Recognition of a putative isochorismatase by a nanobody

On this putative isochorismatase from Corynebacterium, a site made of helices and loops sets exposed leucine, valine and phenylalanine side chains among hydroxyls, amides and backbone groups. A binder must cover the nonpolar surface while compensating the polar groups for the water it displaces.

Target sequence: MEPITEDQLRGCVAETMKMEPAEIEVSEELYDQGMNSLQLVTVLTWLQEKGYDVSFADLAEDTRLTAWIELLDI

Starting nanobody (VHH), 116 residues: QVQLVESGGGLVQPGGRLRLSCAASGFTSPIDPVQWYRQSPGTERELVAAILLRGDSADYGDSVKGRFTISRDNAKTTVYLEMNSLKPEDTATYYCSAHTGSTEYWGRGTQVTVSS

Predicted starting complex, target first:
Amino acid sequence: MEPITEDQLRGCVAETMKMEPAEIEVSEELYDQGMNSLQLVTVLTWLQEKGYDVSFADLAEDTRLTAWIELLDI
Amino acid sequence: QVQLVESGGGLVQPGGRLRLSCAASGFTSPIDPVQWYRQSPGTERELVAAILLRGDSADYGDSVKGRFTISRDNAKTTVYLEMNSLKPEDTATYYCSAHTGSTEYWGRGTQVTVSS
């Protein structure tokens, strides 16, 4: 397994939400920034393809990038 | 044995409609979310719709928004994709996918062909 970086995660989220990476507030819930369930599934699928053992519920419990960075240990 | 089985695909004329079903069986833990993907030969798989069974909320890809509706039965063992105003570009194999825990399960797919 090759670990992802914070920049790669931020880039994936930005591309998925059709935002610039700099527009993302890392300490605010992505749900409050307009993420929907289809977009969350897209990011989840990407993470699982990278080898991360995470569930939809894990990501949905706290949708802040800072929380995901901690969850993924990156 | 865990199983997702898609049905309802077929040949339909442009402007037509189809209703796809995804029947889930053998799951010992609740599934959530459930989604539909489609793929044509030589293209990347496209996520077209997702439903959160717990909250009963649904979201759609831009290419199908307003034409497709994802729904489920009361027992939450069957998820549907109602496809209206079908176009030739909707031609694809449609796959159902469901999550339980950190595992994603896939059906074998059902073919939808939109042609005159």
């Amino acid at each position: 397994m090759e670990p992802i970086t914070e920049d790669q995660l931020r880039g994936c989220v930005a591309e998925t939400m059709k935002m610039e990476p700099a527009e993302i507030e890392v300490s605010e819930e992505l749900y409050d920034q307009g993420m929907n369930s289809l977009q969350l599934v897209t990011v989840l699928t990407w993470l699982q393809e990278k080898g991360y053992d995470v569930s939809f519920a894990d990501l949905a419990e706290d949708t802040r990038l800072t929380a995901w960075i901690e969850l993924l240990d990156i | 044995q865990v199983q997702l089985v898609e049905s309802g695909g077929g040949l339909v004329q442009p402007g037509g409609r189809l209703r796809l079903s995804c029947a889930a069986s053998g799951f010992t833990s609740p599934i959530d979310p459930v989604q539909w993907y489609r793929q044509s030969p030589g293209t990347e798989r496209e996520l077209v719709a997702a439903i959160l069974l717990r909250g009963d909320s649904a979201d759609y890809g831009d290419s199908v928004k307003g034409r497709f509706t994802i729904s489920r039965d009361n027992a939450k063992t069957t998820v549907y994709l109602e496809m209206n105003s079908l176009k030739p570009e909707d031609t694809a194999t449609y796959y159902c996918s469901a999550h339980t825990g950190s595992t994603e399960y896939w059906g074998r797919g059902t073919q939808v062909t939109v042609s005159s």

All structures and changes in binding described here come from computation, not measurement. Residues are numbered sequentially along each chain, without an antibody numbering scheme. Each step makes a substitution in the reference, the best design so far, and is judged against it.

Step 1. Note on D59Q: predicted binding goes down sharply. In CDR2 of the reference, D59 lies against target N36 and L38 and hydrogen-bonds to both the backbone and side chain of S37. The variant cannot be placed reliably on the target. Glutamine is longer and neutral, and probably cannot reproduce the carboxylate's bonding geometry. D59 stays.

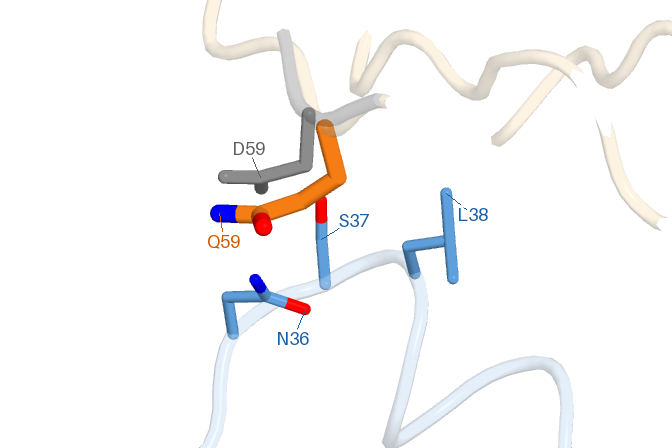
D59Q laid onto the reference pose, with the old side chain gray, the new one orange and target N36, S37 and L38 blue. These views use one predicted model apiece and draw its polar contacts as dashes; the description keeps to bonds found in a majority of the models.

Step 2. With G101F tried, binding to the target drops steeply, per the model. G101 in CDR3 only grazes target S55 and F56, and with phenylalanine no dependable complex emerges. The loop may lack room for an aromatic ring here. The substitution is set aside.

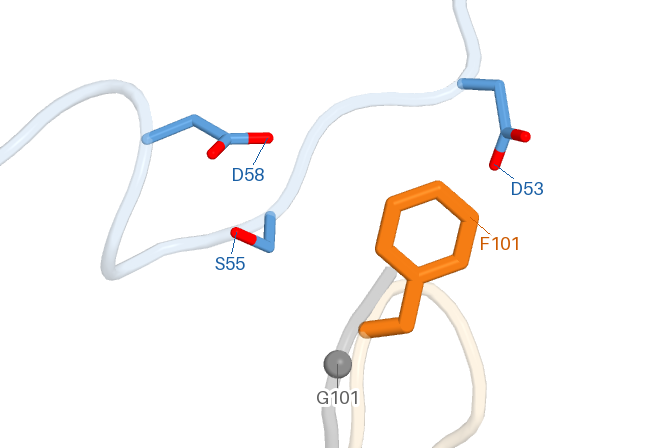
G101F with target D53, S55 and D58.

Step 3. D59F appears, in the prediction, to impair binding severely, and the binder's placement becomes uncertain. Phenylalanine could in principle cover target L38, but it cannot replace the aspartate's hydrogen bonds to S37. Together with step 1, this suggests a need for a short, charged acceptor. D59 remains.

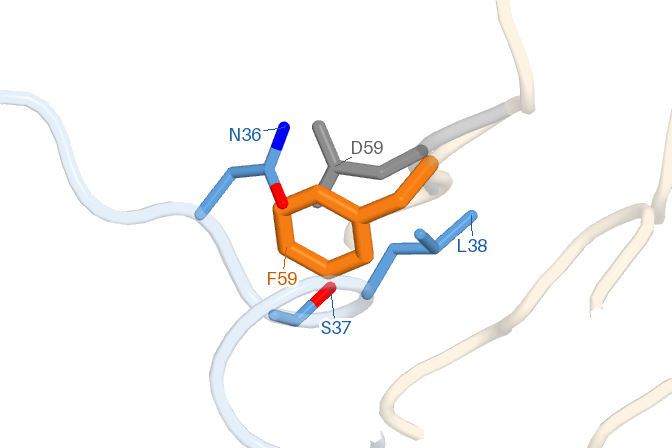
D59F laid onto the reference pose beside target N36, S37 and L38.

Step 4. Provided R54S is present, the binder's hold on the target is expected to stay about the same. Neither arginine nor serine makes a lasting target contact from this CDR2 position, which plausibly explains the indifference to size and charge. The reference keeps R54.

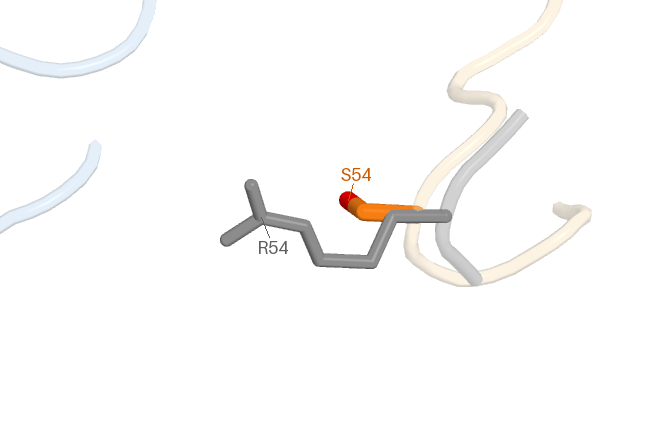
R54S, with no target residue near enough to draw.

Step 5. Predicted binding by the A50F variant trails far behind that of the reference. A50 in CDR2 just brushes target S37 and L38, while the variant has no well-defined bound position. Any space beside the methyl group is probably too small for a ring, so light contact need not signal a cavity. A50 is retained.

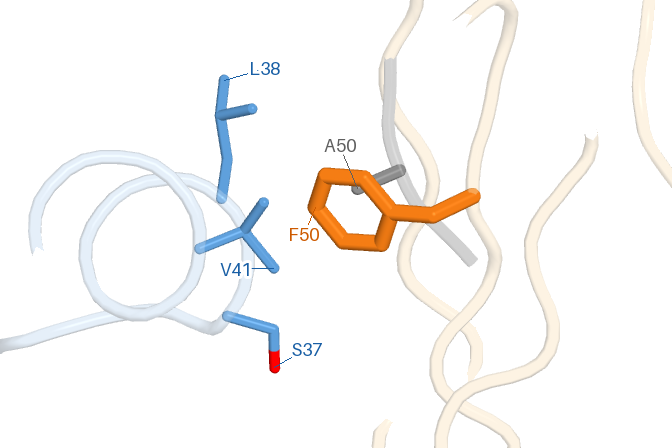
A50F with target S37, L38 and V41.

Step 6. Should the binder carry P33F, its computed affinity falls. P33 in CDR1 rests on target F56, a familiar pairing of a proline ring with an aromatic side chain. Phenylalanine yields no trustworthy arrangement, perhaps because it changes both that fit and the backbone restraint that proline supplies. P33 stays.

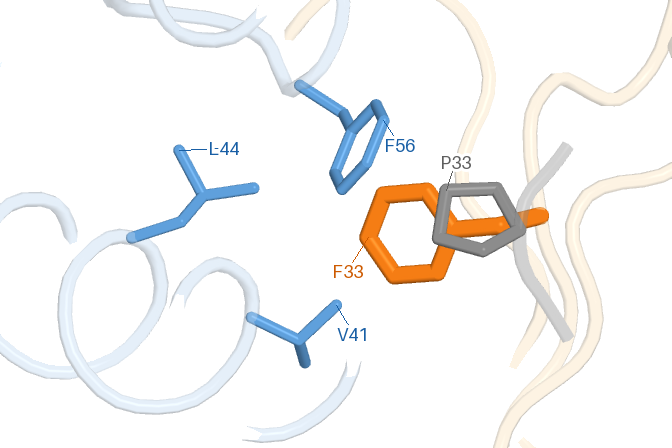
P33F with target V41, L44 and F56.

Step 7. Note on H99V: modelled binding goes down. H99 in CDR3 leans against target L44, but the valine's contacts cannot be assigned with confidence. Although valine is chemically compatible with leucine, it may be too short to reach, and it lacks histidine's polar nitrogens. The reference is unchanged.

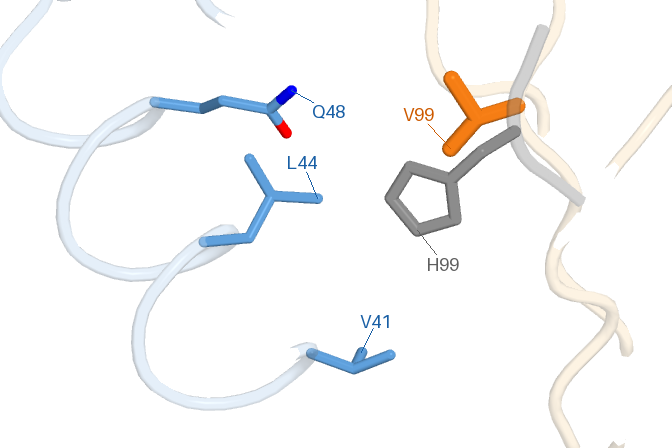
H99V laid onto the reference pose beside target V41, L44 and Q48.

Step 8. When G101P is tried, binding rises, per the model. Where glycine only skims target S55 and F56, the backbone of P101 hydrogen-bonds to target Q48 and to the backbone of V54. Nearby, binder H99 and E104 gain hydrogen bonds to target T45, and the backbone of binder T100 gains one to Q48. In exchange, binder L52 and D59 lose their packing against target S37 and N36, respectively, and binder D62 loses its salt bridge to target K18. Proline probably holds CDR3 in a shape whose bonds outweigh these losses. This variant becomes the reference.

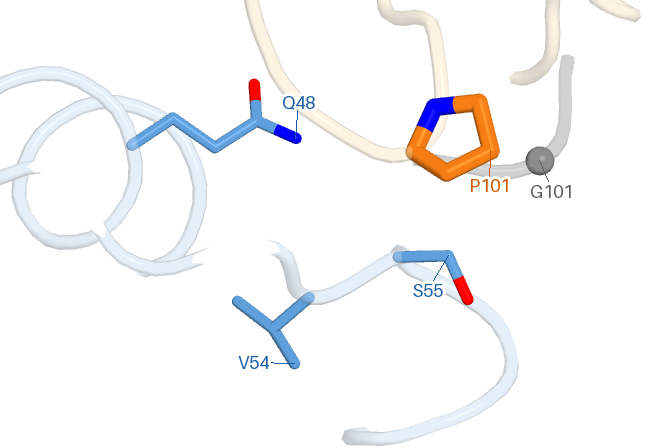
G101P with target Q48, V54 and S55.

Step 9. P33V appears to impair predicted binding greatly. The proline's contact with target F56 gives way to an unresolved complex. Valine is close to proline in size, so bulk alone cannot account for both this result and step 6; the ring's shape or rigidity is the likelier requirement. P33 is kept.

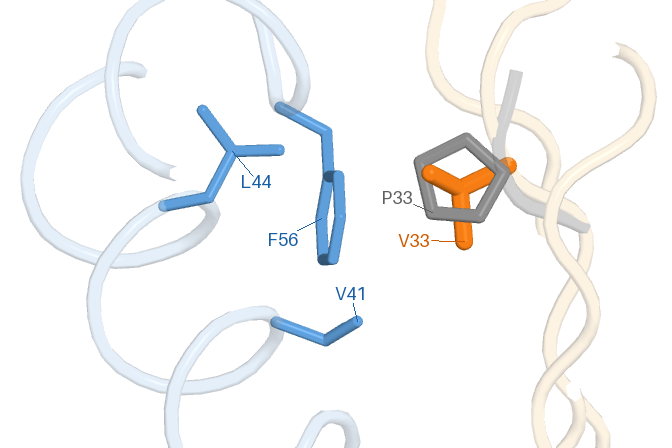
P33V laid onto the reference pose beside target V41, L44 and F56.

Step 10. With Q35V present, the binder's hold is predicted to loosen markedly. Q35 in CDR1 touches target V41, whereas the variant finds no convincing orientation. A nonpolar neighbour does not guarantee that valine will suit: glutamine's reach, or its bonding within the nanobody, may matter more. Q35 stays.

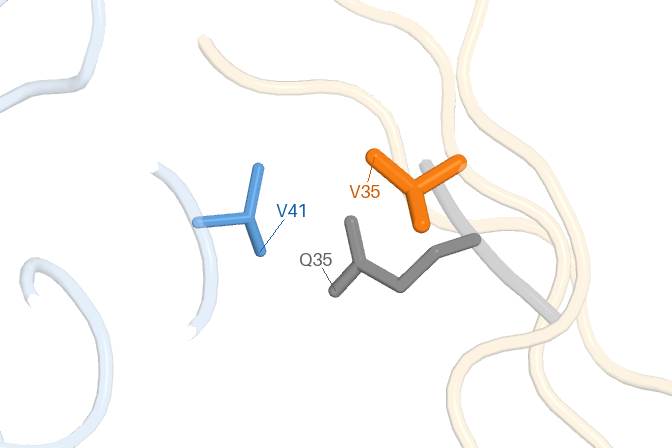
Q35V with target V41.

Step 11. Computed binding by the D32N variant falls far short of the reference. D32 in CDR1 makes only glancing contact with target F56, yet its neutral counterpart leaves the binding mode undetermined. The contacts do not explain so large an effect. D32 is retained.

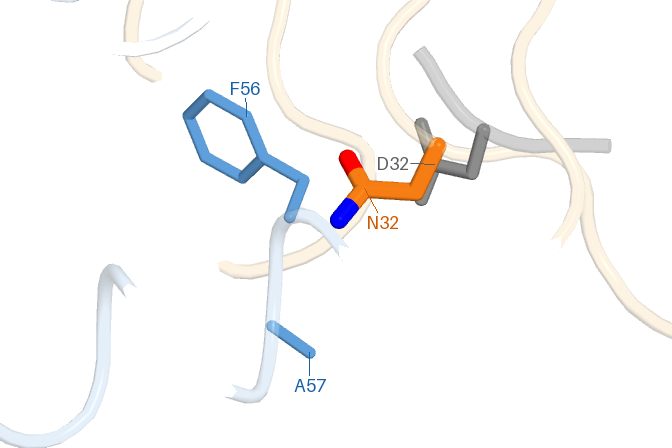
D32N with target F56 and A57.

Step 12. Should the binder carry T100Y, its affinity is expected to fall steeply. T100 bonds to target Q48 through its backbone, which tyrosine could also do in principle, but no reliable complex is obtained. The small, branched threonine may support the CDR3 conformation that presents this backbone. T100 remains.

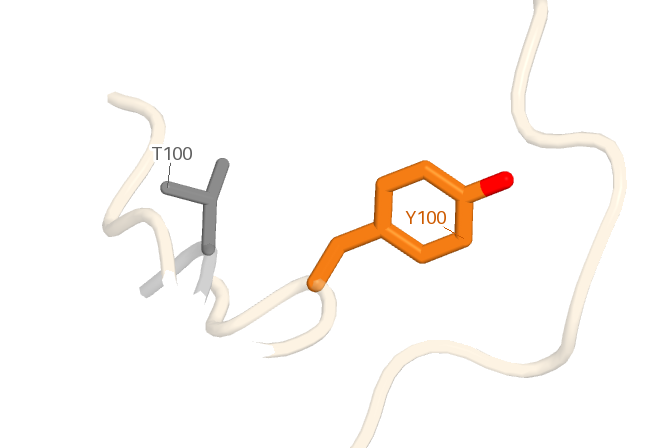
T100Y, with no target residue close enough to show.

Step 13. Note on L52F: predicted binding goes up. In the reference, L52 of CDR2 meets only target F56; phenylalanine keeps that contact and also reaches target S37 and V41. Its broad, flat ring seems to cover this largely nonpolar patch more completely. The variant, carrying both F52 and P101, becomes the reference.

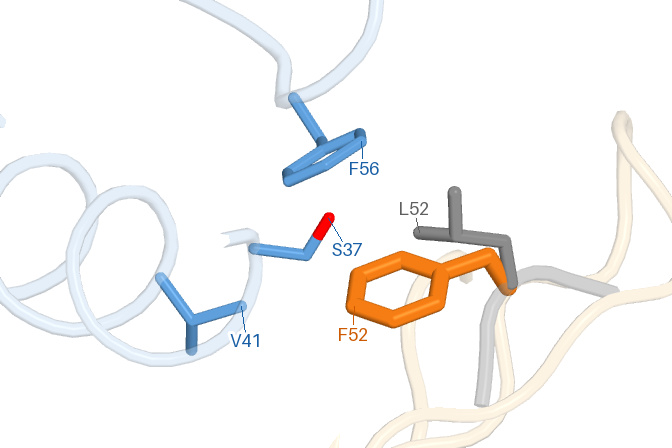
L52F with target S37, V41 and F56.

Step 14. On trying S57R, binding drops heavily, per the model. S57 in CDR2 has no persistent target contact, and the arginine variant cannot be positioned with any assurance. No lost serine contact accounts for this, although crowding by the long, charged side chain is possible. S57 stays.

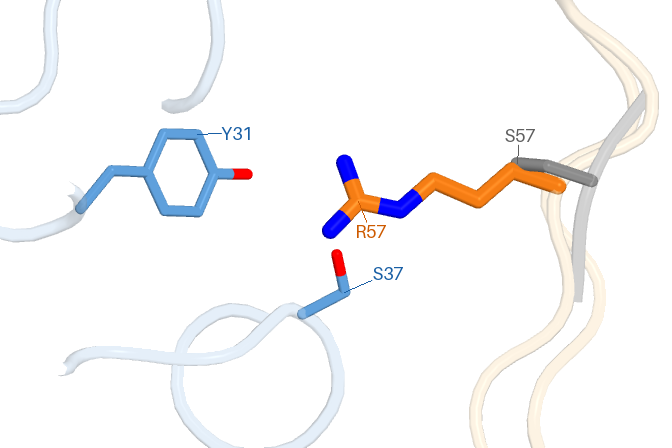
S57R laid onto the reference pose beside target Y31 and S37.

Step 15. P33V, now alongside F52, again appears to impair modelled binding severely. P33 still lies on target F56 in the reference, and valine again gives no settled complex. Although binder F52 touches the same target ring, it apparently cannot make up for the proline, which is kept.

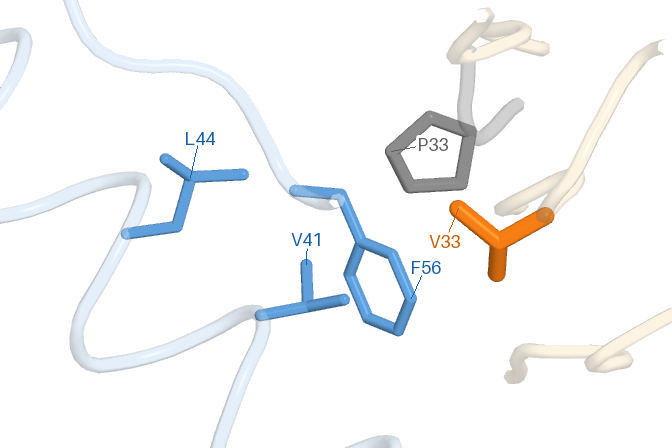
P33V with target V41, L44 and F56.

Step 16. Once P101G is present, the binder's predicted hold loosens greatly. P101 pairs backbone to backbone with target V54, and restoring glycine leaves the docking uncertain even with F52 in place. This reversal supports the inference that CDR3 benefits from restraint. P101 remains.

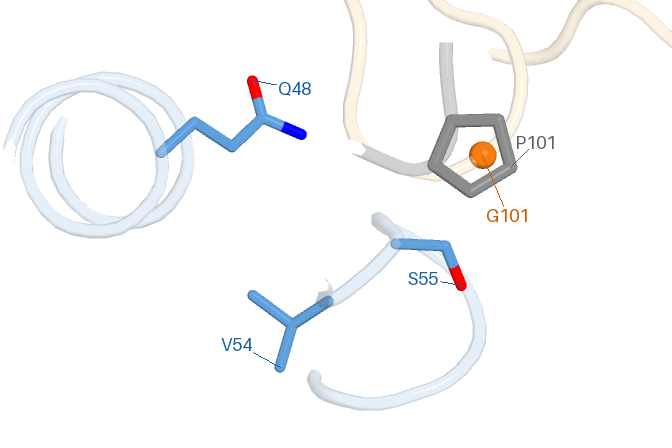
P101G with target Q48, V54 and S55.

Step 17. Modelled binding by the E104R variant trails the reference by a wide margin. In CDR3, arginine still hydrogen-bonds to target T45 but lacks the glutamate's packing against it. Binder P33 gains contact with target V41, and the backbone of binder T103 bonds to target Q48. However, framework L47 parts from target V41, and binder D59 loses both its packing against target S37 and its bond to that residue's backbone. The longer, oppositely charged side chain may shift the whole binder, sacrificing distant contacts. E104 is retained.

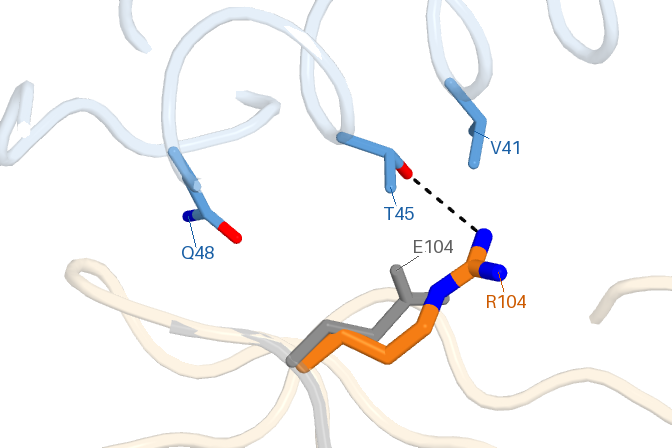
E104R with target V41, T45 and Q48.

The best design overall carries L52F and G101P. It is predicted to bind far better than the starting nanobody, and its interface is modelled with moderate confidence.

Final sequence: QVQLVESGGGLVQPGGRLRLSCAASGFTSPIDPVQWYRQSPGTERELVAAIFLRGDSADYGDSVKGRFTISRDNAKTTVYLEMNSLKPEDTATYYCSAHTPSTEYWGRGTQVTVSS

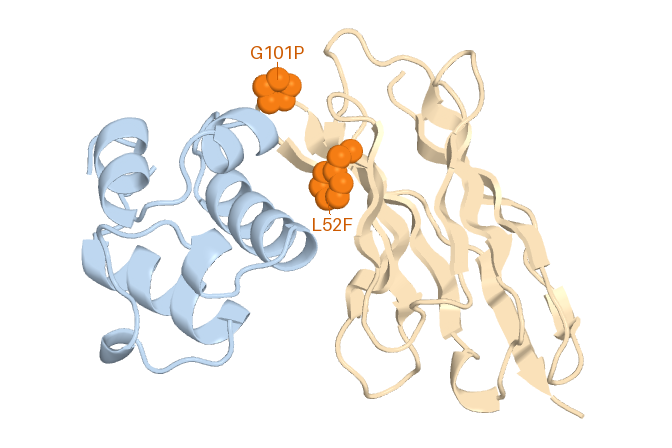
The final complex, with the target pale blue, the binder pale orange and the substituted side chains F52 and P101 as orange spheres.

The predictions favor a binder that covers the target's nonpolar patch with closely fitted shapes: proline at 33 against F56, phenylalanine at 52 across S37, V41 and F56, and glutamine at 35 near V41. Framework L47 adds contact with target L38 and V41, though no substitution tests it. Binder R54 touches target A57 in the final model, but serine serves about as well in the starting design.

For the polar groups, the predictions favor aspartate at 59, bonded to the backbone of target S37, and a CDR3 with proline at 101. That loop offers the backbones of T100 and P101 to target Q48 and V54, respectively, while H99 bonds to target T45 and Q48, and E104 to T45.

They disfavor large aromatic side chains at binder positions 33, 50, 59, 100 and 101, valine at 33, 35 and 99, glycine at 101, arginine at 57 and 104, and neutral amides in place of D32 or D59. Among the positions tried, an added aromatic ring is predicted to help only at 52, where it extends an existing nonpolar contact.